Edit by edit: a minibinder against interleukin-1 alpha

The binder covers a patch of beta strands and an adjoining polar, charged loop on interleukin-1 alpha from Macaca fascicularis. The structures and binding effects described here are all computed, with nothing measured.

Target sequence: SAPFSFLSNMTYHFIRIIKHEFILNDTLNQTIIRANDQYLTAAAIHNLDEAVKFDMGAYTSSKDDTKVPVILRISKTQLYVSAQDEDQPVLLKEMPEIPKTITGSETNFLFFWETHGTKNYFISVAHPNLFIATKHDNWVCLAKGLPSITDFQILENQA

Starting binder, 83 residues: SYLKELERLEERIVAIAEKAKREGRERFTPDERKVVKRAMEVVEKLDGGPPEFSDEGREEILSKPDSALSFVKFLLKMIRILQ

Folding the sequences together gives this model.
Amino acid sequence: SAPFSFLSNMTYHFIRIIKHEFILNDTLNQTIIRANDQYLTAAAIHNLDEAVKFDMGAYTSSKDDTKVPVILRISKTQLYVSAQDEDQPVLLKEMPEIPKTITGSETNFLFFWETHGTKNYFISVAHPNLFIATKHDNWVCLAKGLPSITDFQILENQA
Amino acid sequence: SYLKELERLEERIVAIAEKAKREGRERFTPDERKVVKRAMEVVEKLDGGPPEFSDEGREEILSKPDSALSFVKFLLKMIRILQ
């Protein structure tokens, strides 16, 4: 209603890709791989060629904070990781290009990237109590935490 | 090193943001924008390629105190990770 419209919609502006072709491993020694055209799964793999490689695009916001909103794209594709409701798998959605401005429902593509030592967390901007998460041999989903695994190691191609 | 330059730029951007707040302004003056523009130029020099701002995104960062502060803090976080 008008009397309580003190808040404005957050707008996020693309800065650039900040990481290319990285792999995500969970603490169960599982790697994120394609399940199919729409979903990701976590699994123990023998061949790193099976791993999904991601690009990370960073955004800035209109709010003074230290959060880093990011989009996750499958490298060399136009498939982007999108949040769904709690307990649903993350969804791979096609877009023609990385969006330069994100507002509204498009925030399903955004995750706050948080780091603590070698641990990395991806918190849904649209569902800020939910993390990208894994379970043993299961779909990558959004979860609040345990029993799901929410911390990842980022593995990059180092020269 | 760009780290020392970015630390100085953050201090300056904090100062101009505080000045804008004291003066009741939601936007930087043209001279204040020049400080933020320098921080944007540092992005162009970081590994990973040139910035890909939209016109709207570029203008918001250059003109609004909270957006400029968010941006320079992002740059500092990124450059410190690389060390």

At the start, a binder loop runs along the target strand carrying Phe14, Ile15 and Arg16. The binder's third helix meets target His13, and its fourth stretches from target Asp64 past Val68 to Trp113. Each design in this ranked series is made from, and compared with, the best so far: the incumbent. Edited residues always belong to the binder.

Design 1. Which way does predicted affinity move with Phe53 to Ile, Ser67 to Thr, Leu69 to Tyr and Phe71 to Gln? Result: Sharply downward, so the start remains the incumbent. Beforehand, Phe53 in the binder loop and Phe71 in the fourth helix both rest against target Ile15. The variant cannot be placed reliably on the target, so its contacts are unknown. Losing hydrophobic cover there may matter, but no one edit can be blamed.

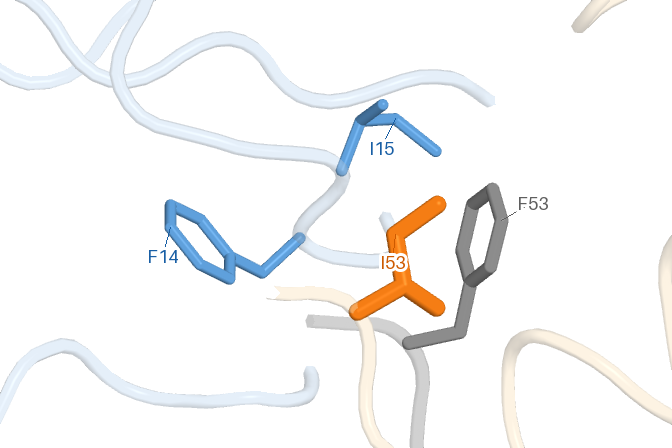
Phe53 to Ile near target Phe14 and Ile15, with the old side chain gray, the new one orange and target residues blue. Here and below, any dashes link polar atoms that lie close in one sampled model; the text counts only contacts that most of the models share.

Design 2. Does Asp47 to Leu improve complementarity at the interface? Result: Yes, predicted binding improves greatly, and this becomes the incumbent. Asp47, in the second helix, makes a backbone hydrogen bond to target Arg16, whereas leucine lies against target Arg16 and Ile18. That arginine also gains a hydrogen bond from the backbone of binder Pro50 and a salt bridge with binder Glu52. A nonpolar side chain probably suits the isoleucine and the arginine's hydrocarbon stem.

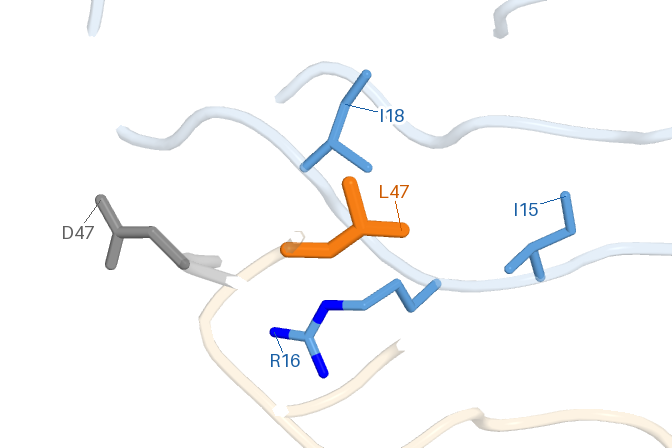
Asp47 to Leu beside target Ile15, Arg16 and Ile18, with the old binder laid onto the new pose.

Design 3. With Phe53 to Leu, is modelled binding tightened or loosened? Result: Loosened a great deal, by the look of it, and the edit is dropped. The phenylalanine presses on target Ile15, while leucine only grazes target Phe14. The binder shifts, and its Leu47 loses target Ile18. In this setting, the smaller side chain seems unable to hold the loop in place.

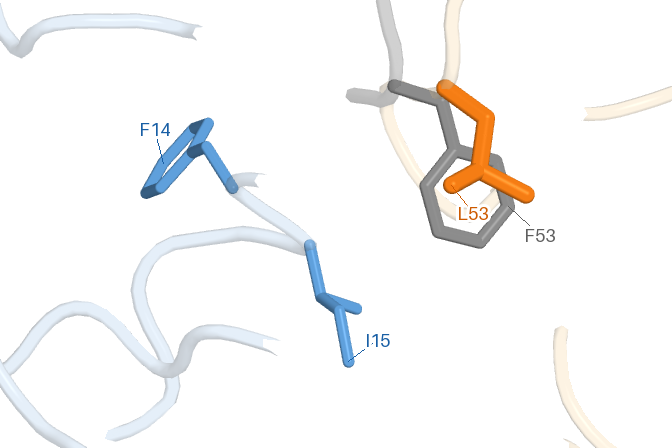
Phe53 to Leu beside target Phe14 and Ile15.

Design 4. How does Met78 to Ile affect the computed favourability of binding? Result: It is essentially unaffected, so methionine stays. Either side chain reaches from the fourth helix to target Val68 and Trp113, suggesting that one hydrophobic residue can stand in for the other. Contacts around target Thr60 reshuffle without evident benefit.

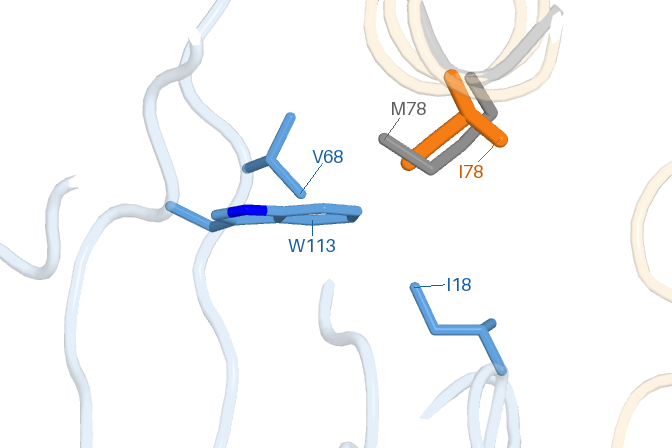
Met78 to Ile with target Ile18, Val68 and Trp113.

Design 5. Where does predicted affinity go with Phe53 to Leu, Leu69 to Val, Ser70 to Ala and Phe74 to Ile? Result: Upward, and all four edits enter the incumbent. In the fourth helix, Phe74 contacts target Ile15, Ala58 and Val68, while Ile74 meets target Thr60, Asp65, Val68 and Pro69. Ala70 trades the serine's hydrogen bonds for packing against target Asp65, and Val69 lets go of target Asp64. Leu53, costly alone, now reaches target Ile15. Smaller side chains may let the helix settle differently against the target loop, though the credit belongs to the group.

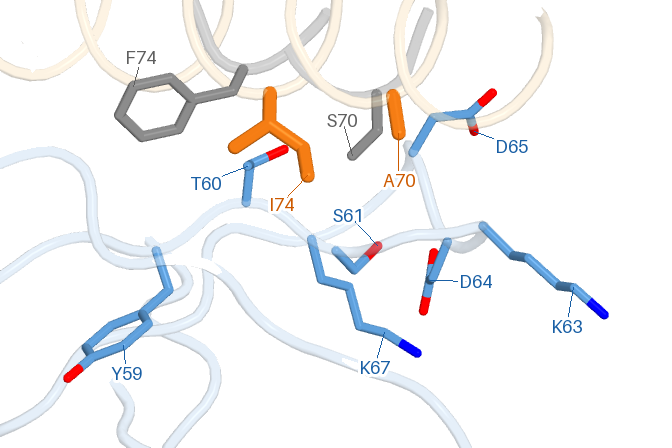
Phe74 to Ile and Ser70 to Ala near target Thr60, Ser61, Asp64 and Asp65.

Design 6. Does Pro51 to Leu make for a better fit with the target? Result: Yes, predicted binding improves slightly, and the edit is carried forward. Both residues merely brush target Ile15 from the binder loop, so the contacts do not explain the gain.

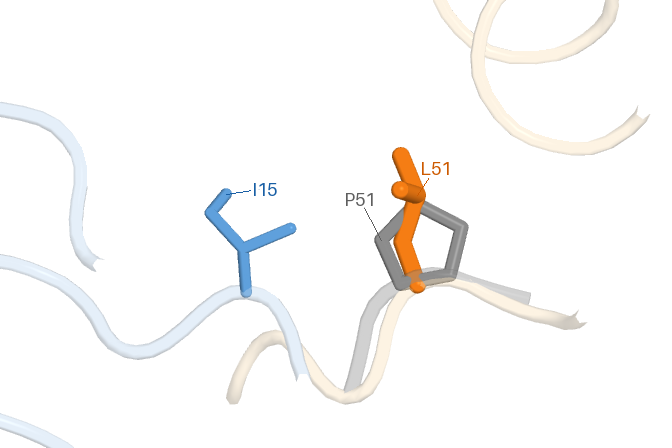
Pro51 to Leu near target Ile15.

Design 7. Does Leu75 to Phe tighten or loosen modelled binding? Result: Seemingly neither, and leucine stays. Leu75 touches target Ile15 from the fourth helix, whereas phenylalanine finds no lasting contact. Binder Leu53 and Phe71 also lose that isoleucine, while binder Lys77 gains target Lys67. The contacts leave it unclear why these losses cost so little.

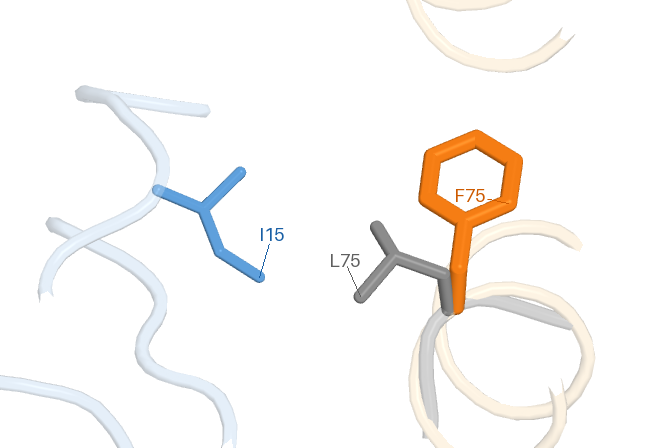
Leu75 to Phe near target Ile15.

Design 8. What happens to the computed favourability of binding with Pro50 to Glu, Ser67 to Asp, Ala70 to Gly and Ile74 to Trp? Result: It falls steeply, and the incumbent stands. Glu50 loses the proline's backbone hydrogen bond to target Arg16, and Gly70 gives up packing on target Lys63 and Asp65. Asp67 still bonds to target Ser62, though no longer backbone to backbone. Trp74 reaches target Ile15 and Ala58 but leaves target Thr60, Ser61, Asp65 and Pro69. Its bulk may unseat the helix, but the edits cannot be separated.

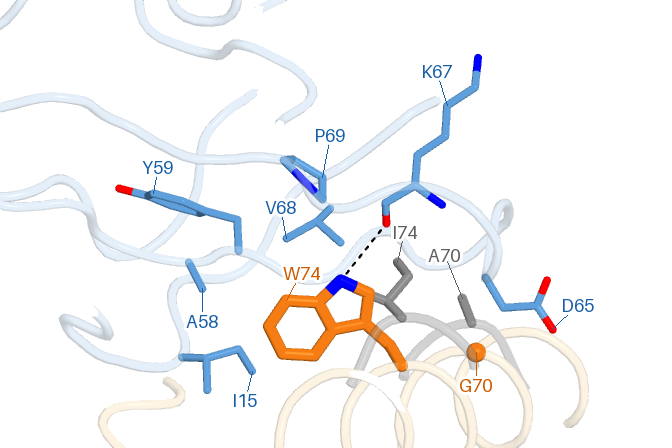
Ile74 to Trp and Ala70 to Gly among target Ile15, Ala58, Asp65, Lys67 and Val68.

Design 9. In which direction does Asp66 to Ser move predicted affinity? Result: Nowhere to speak of, so aspartate stays. Either residue only skims target Ser62 and Lys63 from the fourth helix, which probably explains why removing the charge matters little. A new salt bridge between binder Glu52 and target Lys100 brings no clear gain.

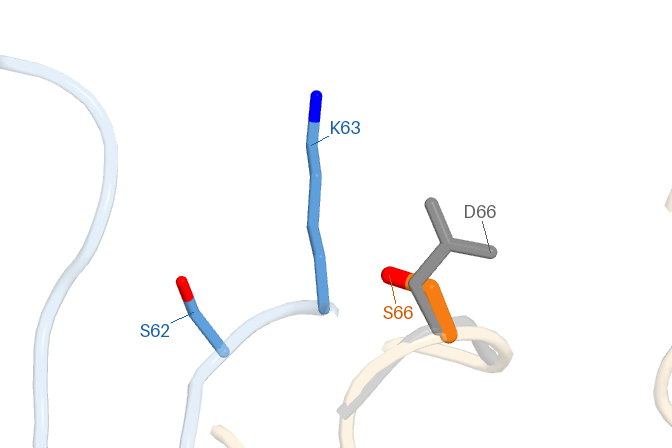
Asp66 to Ser beside target Ser62 and Lys63.

Design 10. Do Pro50 to Glu, Val69 to Asn, Phe71 to Asp and Ile81 to Ser improve complementarity? Result: No, predicted binding worsens greatly, and none is kept. Asp71 retains target Thr60 but loses target Ile15, and Ser81 retains target Trp113 but loses target Thr115. Glu50 preserves the backbone bond to target Arg16, and position 69 has little contact either way. Putting polar groups against hydrophobic surface is a plausible cause, without any one edit being isolated.

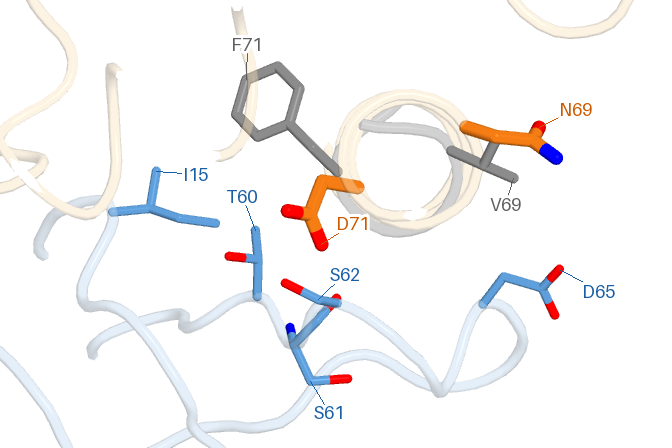
Phe71 to Asp and Val69 to Asn near target Ile15, Thr60 and Asp65.

Design 11. With Asp66 to Gln, Val69 to Arg, Ile74 to Arg and Met78 to Phe, is modelled binding tighter or looser? Result: Looser, it appears, so the incumbent holds. Gln66 bonds to the backbone of target Ser62, and Arg69 forms a salt bridge with target Asp64. Arg74 pairs with target Asp65 and hydrogen bonds along that loop, but abandons target Val68 and Pro69. Phe78 keeps the methionine's partners. The new polar contacts may not repay the lost packing and the cost of shedding water.

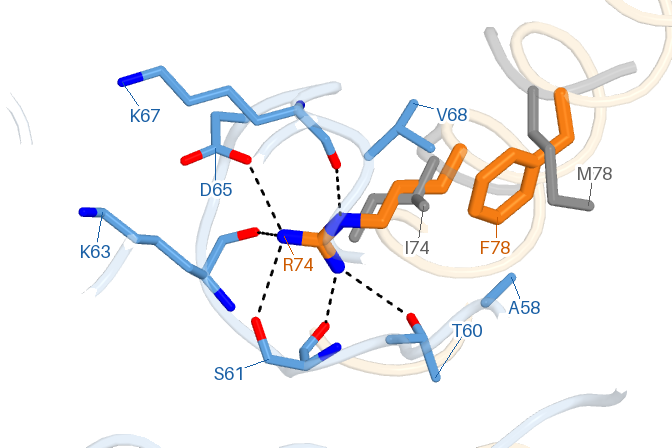
Ile74 to Arg and Met78 to Phe among target Ala58, Thr60, Asp65 and Val68.

Design 12. How is the computed favourability of binding affected by Ile61 to Tyr? Result: It goes down, and isoleucine stays. Ile61, in the third helix, hardly reaches target Thr60; tyrosine hydrogen bonds to it and leans on target His13. Meanwhile binder Glu60, Phe71 and Ile81 lose their packing on target His13, Thr60 and Thr115, respectively. The larger ring seems to win its contacts at the expense of existing ones.

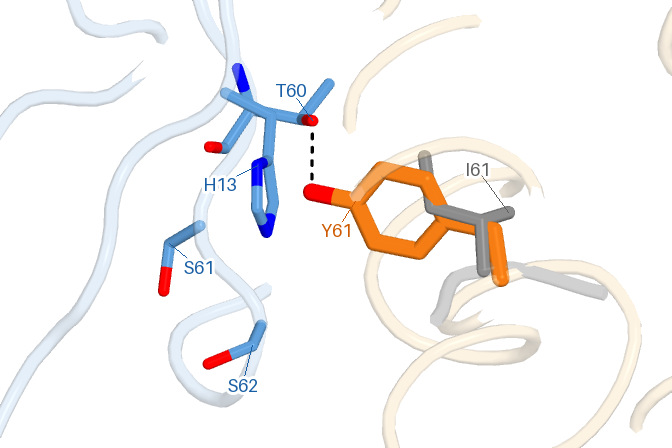
Ile61 to Tyr with target His13, Thr60, Ser61 and Ser62.

Design 13. Which way does predicted affinity shift with Ala15 to Glu? Result: It stays about where it is, and the edit is set aside. This position in the binder's first helix has no persistent contact with the target before or after, so the added charge presumably has little to act on.

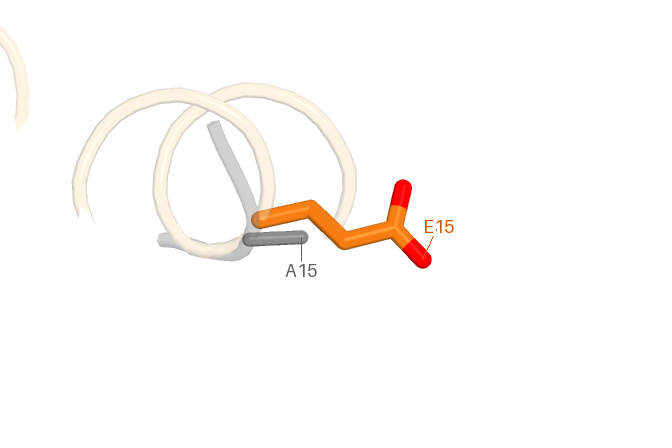
Ala15 to Glu on the binder, with no target residue close enough to draw.

Design 14. Does Glu52 to Leu improve the match between the surfaces? Result: No, predicted binding is about unchanged, and glutamate stays. Both loop residues lie against target Phe14 and Arg16, and both hydrogen bond through their backbone to target Ile15 and Lys100. The position appears to work through backbone bonding and packing, with the charge dispensable.

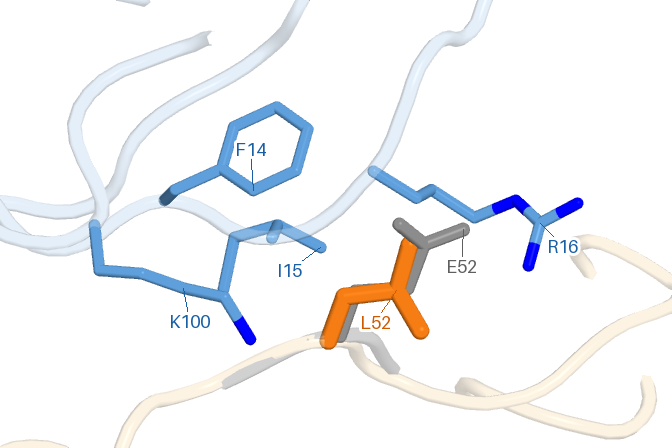
Glu52 to Leu with target Phe14, Ile15, Arg16 and Lys100.

Design 15. Is modelled binding tightened or loosened by Phe71 to Thr? Result: Loosened, by the look of it, so phenylalanine stays. The ring spans target Ile15 and Thr60, while threonine reaches only the latter. Binder Leu53 also loses target Ile15, and binder Glu52 its backbone bond to target Lys100. This lone edit suggests that a large hydrophobic side chain here supports the surrounding interface, consistent with designs 1 and 10.

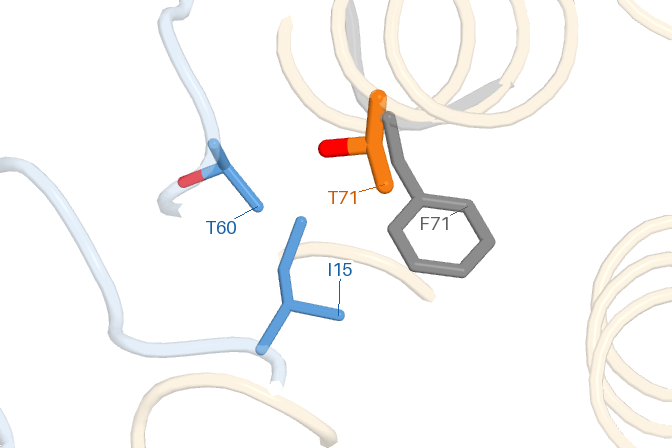
Phe71 to Thr beside target Ile15 and Thr60.

Design 16. What does Glu52 to Val do to the computed favourability of binding? Result: It dips slightly, and the incumbent remains. Valine keeps the contacts with target Phe14, Ile15 and Arg16 but loses the backbone bond to target Lys100, and binder Leu82 slips off target Ile18. Since leucine is tolerated, valine's branching next to the backbone is a likelier cause than the missing charge.

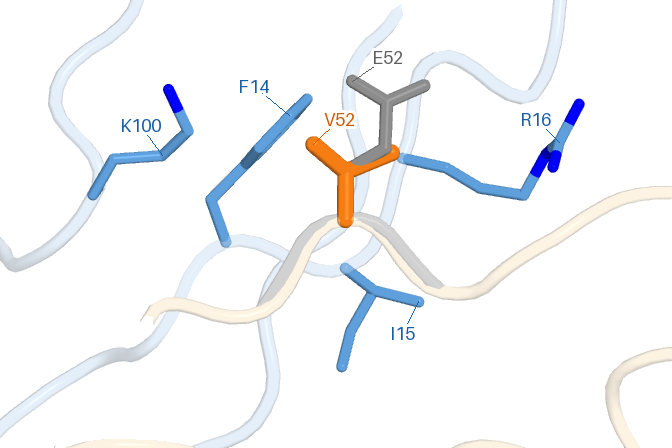
Glu52 to Val with target Phe14, Ile15, Arg16 and Lys100.

Design 17. Where does predicted affinity move with Arg8 to Glu, Ala70 to Gly, Leu75 to Ser and Met78 to Ile? Result: It roughly stays put, and none is adopted. Position 8, in the first helix, has no stable target contact. Gly70 only grazes the target loop, Ser75 loses target Ile15, and Ile78 keeps target Ile18 and Val68 but not Ala58. As in design 7, binder Leu53 and Phe71 also leave target Ile15. New contacts from binder Asp66 to target Ser62 and from the binder's Phe71 backbone to target Thr60 may compensate.

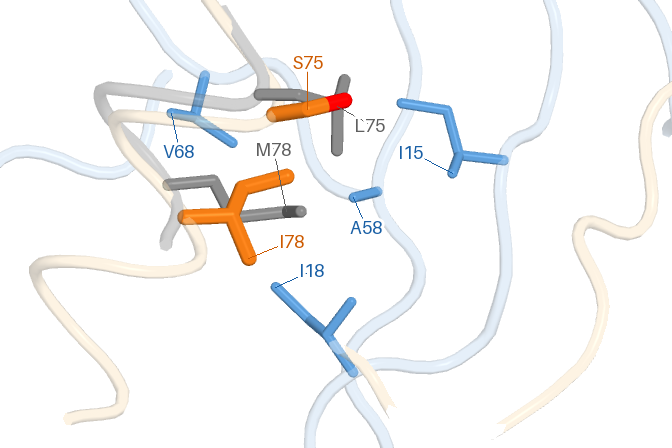
Met78 to Ile and Leu75 to Ser near target Ile15, Ile18, Ala58 and Val68.

The best overall is design 6, predicted to bind far better than the start, with a confidently modelled interface. It carries Asp47 to Leu, Pro51 to Leu, Phe53 to Leu, Leu69 to Val, Ser70 to Ala and Phe74 to Ile.

Final sequence: SYLKELERLEERIVAIAEKAKREGRERFTPDERKVVKRAMEVVEKLLGGPLELSDEGREEILSKPDSAVAFVKILLKMIRILQ

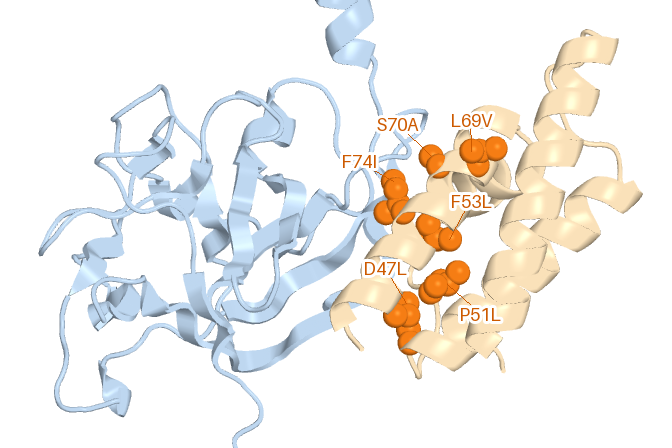
The final complex, with the target pale blue, the binder pale orange and side chains that differ from the start as orange spheres.

What does this target want from a binder? The predictions most clearly favour leucine at binder position 47, against target Arg16, and phenylalanine at 71, over target Ile15 and Thr60. Between them, they favour a loop that hydrogen bonds to the target through its backbone at 50 and 52, with glutamate or leucine at 52 and a slight preference for leucine at 51. The choice at 53 depends on context: leucine replaces phenylalanine successfully only alongside the smaller Val69, Ala70 and Ile74.

Along the fourth helix, the favoured design sets medium-sized hydrophobic side chains against the target: Ile74 on target Val68 and Pro69, Met78 (or isoleucine) on target Ile18 and Val68, and Ile81 and Leu82 on target Trp113. Of these, only position 78 is tested alone. Binder positions 15, 66 and 75 appear forgiving.

The predictions argue against small or polar residues at binder position 71, tyrosine at 61 and, mildly, valine at 52. Tryptophan and arginine at 74 are suspect too, though seen only in combinations. Extra hydrogen bonds and salt bridges are not expected to help when they displace packing that already fits.